Designing a minibinder against a DUF3010 family protein

The target is a DUF3010 family protein from Acidobacteriota.

Target sequence: MPRICGIDLDKNEARLVLLDEHFEIIPTAITRLVLADTKSQTEVRSFQTAIQKFFDDNAIEIVGIRERLSKGRMKGGTITFKLEGLIQSCRQQAVLISPATIRKATSAANIDFTELPIAKHQHEAYGAAYCLLGMTGNGSLVLQSDTPAIKRTR

Starting binder sequence: NRMTRAEYRRRVAAARREFRAIYRRLIRIIDASGLSGKVKFALREEAFFAKNKLLKAAIKQIRREYNQ

Backbone model:
């Protein structure tokens, strides 16, 4: 079973939760990464290097990113989509997971986020990680015939 | 029958520890089995669902006693 990282993007930061195959949170030294100057190429590269190193150091094979919409109440800003693209460019597989899908999965599992040994700002990242872990465990993830973009990048 | 907030928090924390310990013991048994990885994952998922459901029920009962 691969190690799973769930990611929630808010403004200029990525919030991170790592889960193992036992649905247990794996503590990490880094719980968020911030892109301080979004117009600096040096800072953009530093962010991508840091997130890639985080994935590699923690043996993360698949990442679940909580999807932000371009419109509506849950819309993402321009910077948020920049971060999304940087993470999608890492070596690991990245899956966008809708907030509705996450909410359905976590509700069905009776997850009480207030009981989790993580910061409040990590709750959405945990939901993404949990949802992704279920998708990998039941075989519904990624190598499905309906994932053409991933196939093309080989 | 008047439970303080401190007593409520202690009883909730104790329930969380107890169910987590039971869950981890069950996971250890599942992991040590000779079952396929797919079957092990299904059993771990069922154990996780059961733990969450039973813990939720236990906390709900503690909360009812606190609100009396």
């Amino acid at each position: 079973m691969p190690r799973i990282c769930g990611i929630d993007l808010d403004k200029n930061e990525a919030r991170l939760v790592l889960l193992d195959e036992h649905f247990e949170i794996i503590p990490t030294a880094i719980t968020r990464l911030v892109l301080a100057d979004t117009k600096s190429q040096t800072e953009v590269r530093s962010f991508q290097t840091a997130i890639q190193k985080f994935f590699d150091d923690n043996a993360i094979e698949i990442v679940g990113i909580r999807e932000r919409l371009s419109k509506g109440r849950m819309k993402g800003g321009t910077i948020t989509f920049k971060l999304e693209g940087l993470i999608q460019s890492c070596r690991q597989q990245a899956v966008l997971i809708s907030p509705a899908t996450i909410r359905k999965a976590t509700s069905a599992a009776n997850i009480d986020f207030t009981e989790l040994p993580i910061a409040k700002h990590q709750h959405e990242a945990y939901g993404a990680a949990y949802c992704l872990l279920g998708m990998t465990g039941n075989g519904s993830l990624v190598l499905q015939s309906d994932t053409p973009a991933i196939k093309r990048t080989r | 029958n008047r439970m303080t907030r401190a007593e409520y928090r202690r009883r909730v924390a104790a329930a969380r520890r107890e169910f987590r310990a039971i869950y981890r013991r069950l996971i250890r048994i599942i992991d040590a089995s000779g079952l396929s990885g797919k079957v092990k994952f299904a059993l771990r998922e069922e154990a996780f669902f059961a733990k969450n459901k039973l813990l939720k029920a236990a906390i709900k009962q503690i909360r009812r006693e606190y609100n009396q």

All structures here are predicted, and every change in binding is computed from them rather than measured.

The first mutant is E45K + F49A, both in the binder's second helix, where E45 rests against target F23 and F49 against target A109. Predicted affinity is higher, so this becomes the template, the design that further swaps build on. Both positions keep their partners, the A49 backbone hydrogen bonds to target N110, and binder K53 now meets N110 too, although binder R16, D31 and R44 lose some packing. Removing the bulky ring may let the helix settle closer, but neither swap is tested alone.

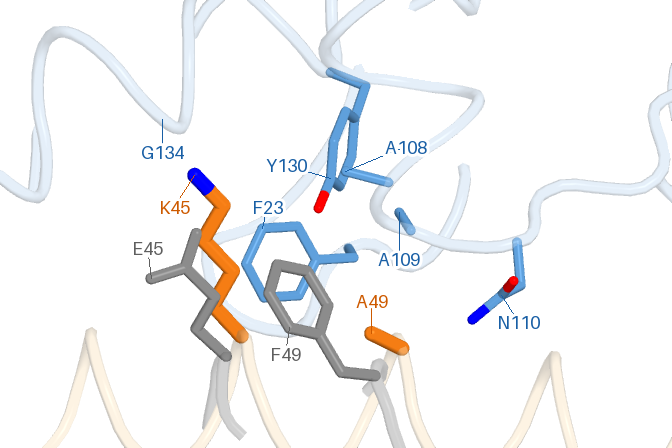
E45K + F49A near target F23, A109 and N110, with old side chains in gray, new ones in orange and target residues in blue. Each close-up shows one of several predicted models, with close polar atoms joined by dashes; only those that persist from model to model count as bonds in the text.

F48H changes a second-helix ring that sits against target F23, I111 and Y130. Predicted affinity is lower, and the swap is dropped. Histidine still touches F23 and Y130 and adds a hydrogen bond to Y130, but it loses I111. The polar bond apparently does not repay the lost hydrophobic packing here.

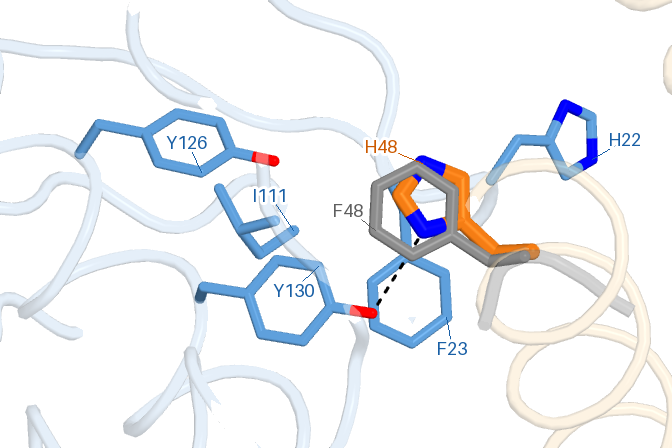
F48H among target F23, I111 and Y130.

R25A + L26I + F48H combines that ring change with swaps at two first-helix positions that have no lasting contact with the target. This also gives lower predicted affinity than the template. A25 and I26 stay out of the interface, while H48 makes the same trade as before and is the likeliest cause.

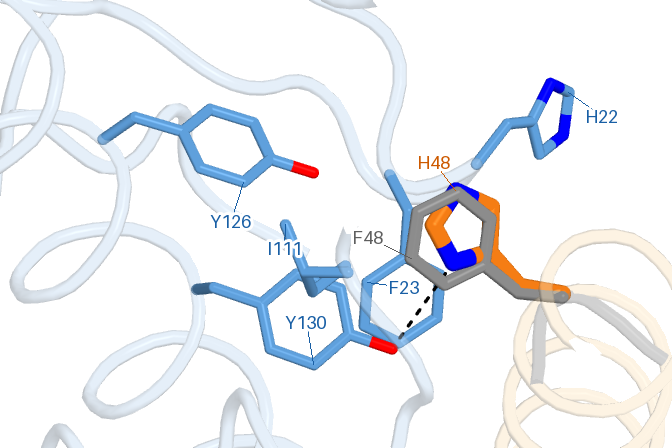
The F48H swap of this mutant, with target F23, I111 and Y130.

In F48Q + A49L + I59T, the ring is replaced along with A49, which meets target A109 and N110, and I59, which only grazes target E115. Predicted affinity is much lower. Q48 touches target F23 and bonds to its backbone but gives up I111 and Y130. L49 keeps A109 without the bond to N110, binder K53 also lets go of N110, and T59 stays marginal. Losing the aromatic ring probably matters, though the weaker hold on N110 could share the blame.

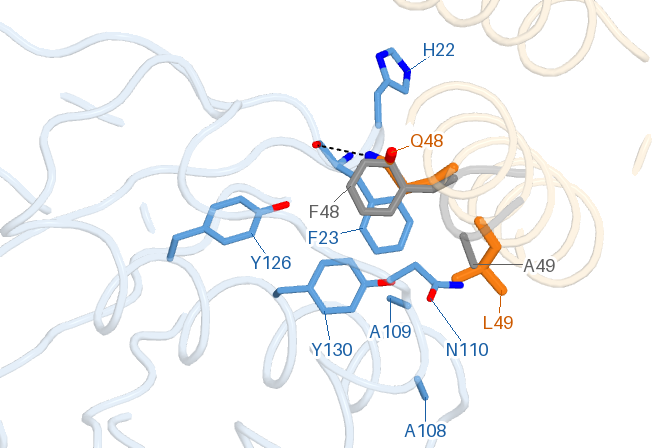
F48Q + A49L beside target F23, A109, N110 and Y130.

I27V + F48H pairs the histidine with a shorter side chain at first-helix I27, which leans on target H22. The result is lower predicted affinity, so the template stays. V27 still reaches H22, which points to H48 and its missing contact with target I111 as the probable cost.

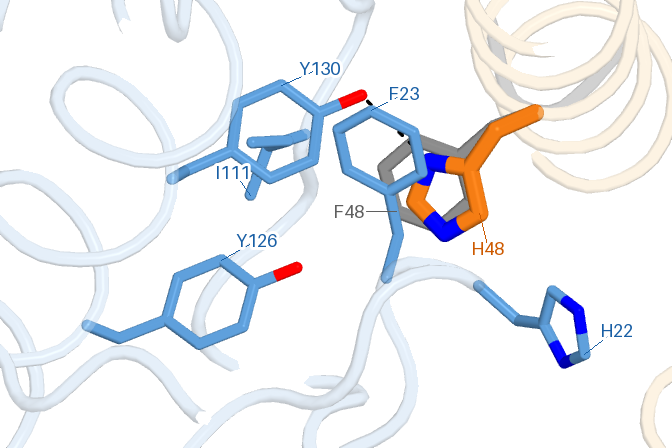
F48H with target H22, F23, I111 and Y130 around it.

V12R alters a first-helix valine that makes no consistent contact with the target. Predicted affinity comes out higher, and this mutant is the new template. R12 forms a salt bridge with target E115, and binder R16 regains its packing against that glutamate. The gain belongs to this single swap, presumably because a long, positive side chain reaches an acid that valine cannot.

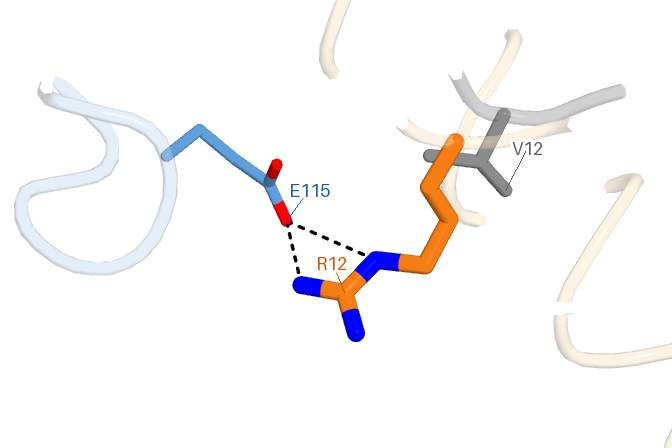
V12R and target E115.

R63K exchanges one positive residue for another late in the second helix, where the arginine has no regular target partner. Predicted affinity is essentially unchanged, and the template keeps R63. Lysine finds no partner either, as one would expect outside the interface.

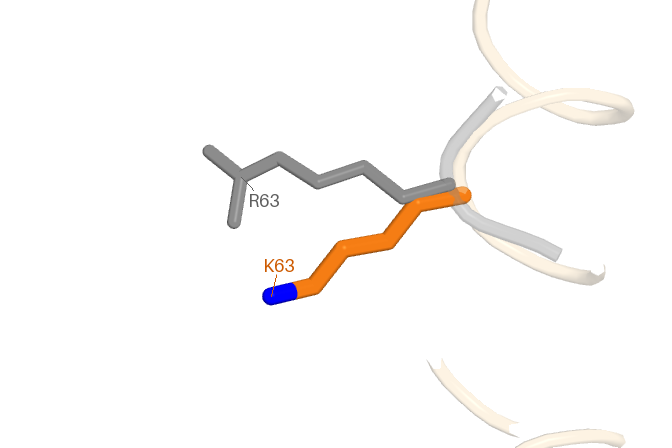
R63K, with no target residue near enough to draw.

R44Y replaces a second-helix arginine that hydrogen bonds to the backbone of target E21. Predicted affinity stays about level, so the swap is not kept. Tyrosine lies against target H22 instead, while binder D31 loses both its hydrogen bond to H22 and its close approach to the like-charged E21. These gains and losses may cancel.

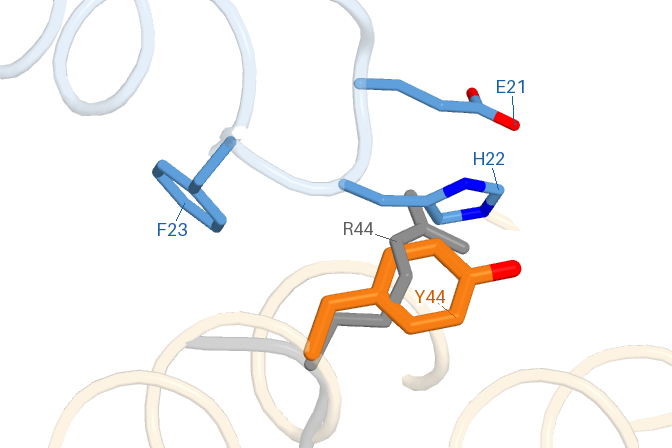
R44Y next to target E21, H22 and F23.

A6E + R44Y + F48H revisits that arginine and the ring at 48, adding a swap at first-helix A6, which is off the interface. There is no appreciable change in predicted affinity, and the template stands. E6 gains no partner, and Y44 and H48 behave as they did separately. The contacts do not explain why histidine is tolerated here, but its cost seems to depend on the surrounding sequence, which now includes R12.

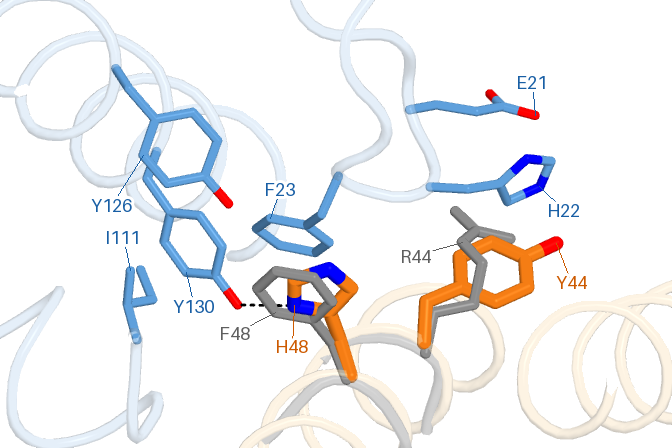
R44Y + F48H with target E21, H22, F23, I111 and Y130.

I27V + K45Q + F48H changes the residues lying on target H22, on F23, and on the F23, I111 and Y130 patch, respectively. Predicted affinity roughly matches the template's, and nothing is carried forward. V27 and Q45 keep their partners, H48 again trades I111 for a bond to Y130, and binder R44 loses its bond to target E21. I27V + F48H did worse earlier, but both K45Q and the template differ now, so the cause is unresolved.

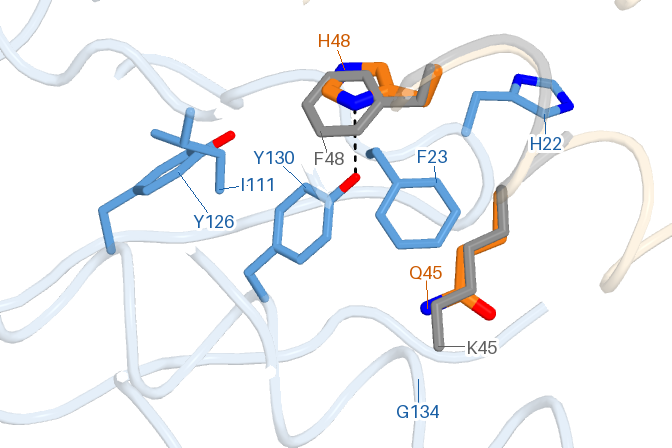
K45Q + F48H near target F23, I111 and Y130.

R20N + K56E + I59S involves both helices. R20 makes a salt bridge with target E24, K56 brushes the target loop from N110 to D112, and I59 sits against target E115 in this template. Predicted affinity is lower. E56 hydrogen bonds to N110, but binder A49 loses its own bond there, N20 has no stable partner, and S59 hardly reaches E115. The shorter side chains at 20 and 59 plausibly give up more than E56 adds.

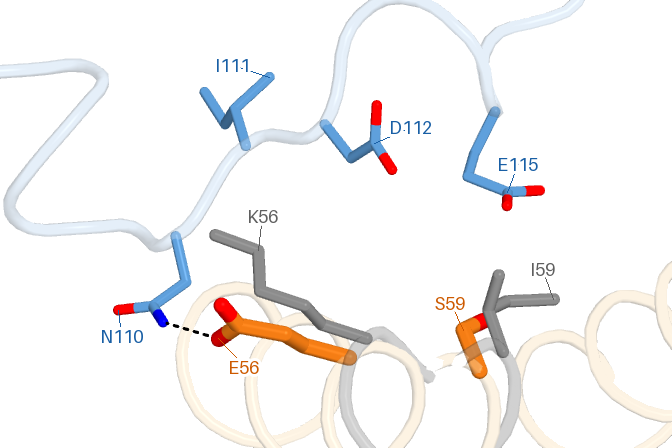
K56E + I59S beside target N110, I111, D112 and E115.

F41S swaps a second-helix phenylalanine that covers target F23, L133, G134 and G137. The mutant has far lower predicted affinity. Serine retains only G137, and binder R44 loses its bond to target E21. Because glycines have no side chain, they leave a shallow surface on a helix that a broad ring can lie against, and a small polar residue probably leaves that surface uncovered.

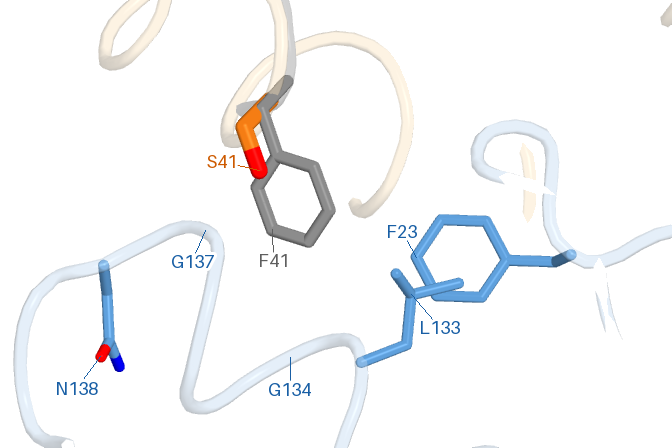
F41S facing target F23, L133, G134 and G137.

I27V by itself trims a carbon from the residue that contacts target H22. Predicted affinity hardly moves, and I27 stays. Valine makes the same contact, which supports reading the earlier I27V + F48H loss as the histidine's doing.

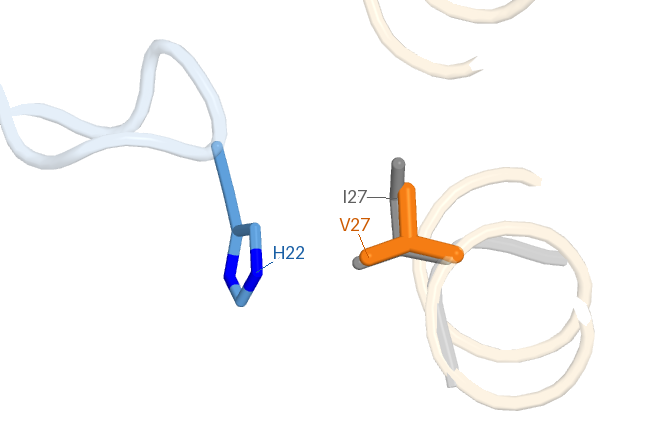
I27V beside target H22.

In D31S + A49I, first-helix D31 starts out touching and hydrogen bonding to target H22, close to the negative E21, while A49 contacts target A109 and N110. Predicted affinity is about the same, and neither swap is adopted. S31 only skims H22, and I49 keeps A109 but not the bond to N110. Relief from charge repulsion may offset the lost bonds. Evidently a larger side chain can fit at 49.

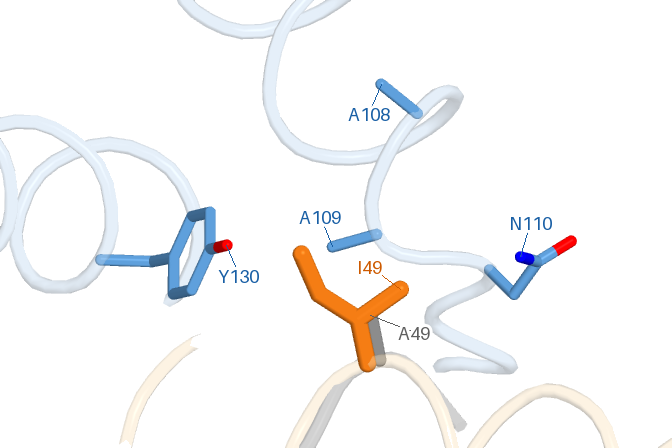
A49I with target A108, A109, N110 and Y130.

D31S + K45D + F48L repeats the serine swap and changes K45 and F48, which both rest on target F23, with F48 also reaching I111 and Y130. Predicted affinity is much lower. The mutant cannot be placed reliably on the target, so its contacts are unknown. Since D31S was tolerated alongside A49I, the likelier causes are the missing ring at 48, the short acid at 45, or both.

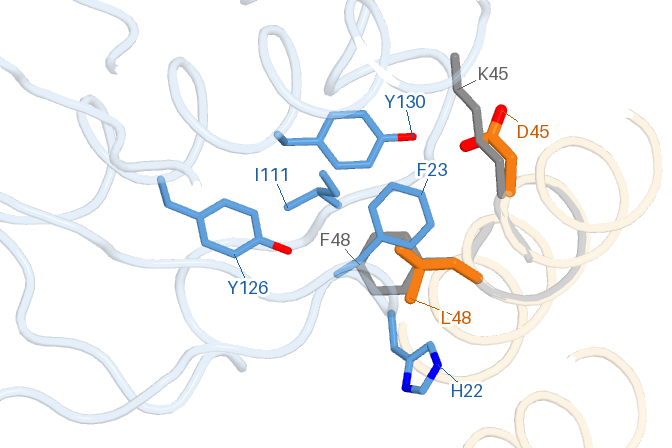
K45D + F48L overlaid on the template's pose, near target F23, I111 and Y130.

N52D + K56L lies further along the second helix. N52 hydrogen bonds to the backbone of target A109 and sits against N110, while K56 lightly touches the adjoining loop. This gives a large drop in predicted affinity. L56 meets target D112, but D52 makes only glancing contacts, and binder R44, F48 and A49 lose their links to target E21, I111 and A109, respectively. Aspartate's side chain cannot donate a hydrogen bond to a backbone carbonyl as asparagine's can, so an anchor for the helix may be gone.

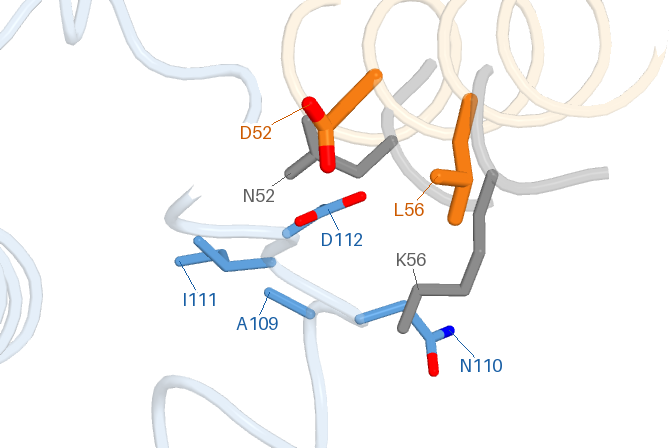
N52D + K56L along target A109, N110, I111 and D112.

R16N + R44E + K56N replaces three positive residues: first-helix R16, salt bridged to target E115, R44, bonded to the backbone of target E21, and K56, at the edge of the target's N110 loop. Predicted affinity is higher, and all three swaps enter the template. N16 hydrogen bonds to E115, N56 bonds to the N110 backbone, and E44 just brushes target H22 and F23. Binder D31 also no longer sits close to E21. The new backbone bond and reduced repulsion could explain the gain, but no single swap can be credited.

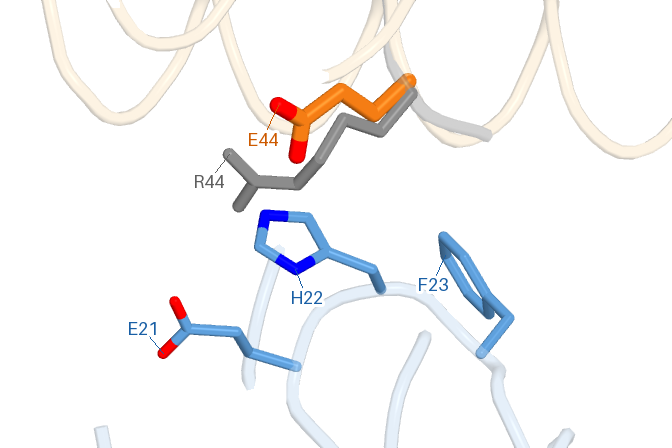
R44E near target E21, H22 and F23.

Y23F + K45Q + N52L changes first-helix Y23, which bonds to the backbone of target H22 and touches E24, along with K45 on target F23 and N52 on target A109 and N110. Predicted affinity is far lower than the template's. Binder F23 lies against H22 and E24 without the hydrogen bond, and L52 only grazes target I111 and L116. Binder N16 and A49 lose their hydrogen bonds, and F48 loses I111. New contacts from binder Q45, K51 and N56 to target Y130, E24 and E115, respectively, do not compensate. K45Q was tolerated in an earlier combination, so the lost backbone bonds at 23 and 52 are the main suspects.

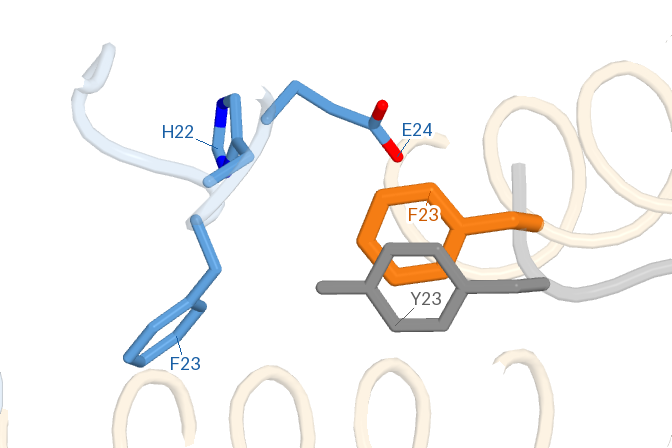
Binder swap Y23F beside target H22, F23 and E24.

The best design carries V12R + R16N + R44E + E45K + F49A + K56N. Its predicted affinity is much higher than the starting binder's, and its interface is modelled with confidence.

Final binder sequence: NRMTRAEYRRRRAAANREFRAIYRRLIRIIDASGLSGKVKFALEKEAFAAKNKLLNAAIKQIRREYNQ

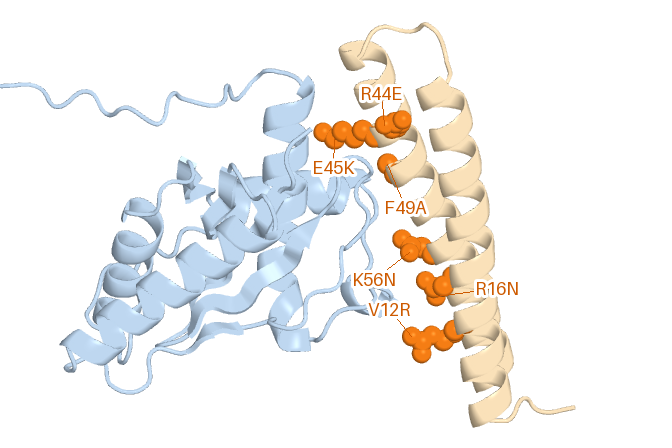
The whole final complex, with the target in pale blue, the binder in pale orange and side chains that differ from the start as orange spheres.

For this target, the predictions favor phenylalanine at binder positions 41 and 48, the first covering target F23 and the helix from L133 to G137, the second joining target F23, I111 and Y130. Around these rings they favor hydrogen bonds to the target backbone, from tyrosine at 23 and asparagine at 52 and 56, although that evidence comes from combined swaps. Target E115 is well served by arginine at binder position 12, with asparagine at 16 and isoleucine at 59 alongside. Lysine at 45 and alanine at 49 are favored as a pair, and position 27 accepts isoleucine or valine.

The predictions argue most directly against a small polar residue at 41. Mutants that put a nonaromatic residue at 48 or replace the asparagine at 52 all fare much worse, and histidine at 48 is at best neutral despite its added hydrogen bond. An aspartate at 45 and short polar residues at 20 and 59 also deserve caution, though they appear only in combination with other swaps.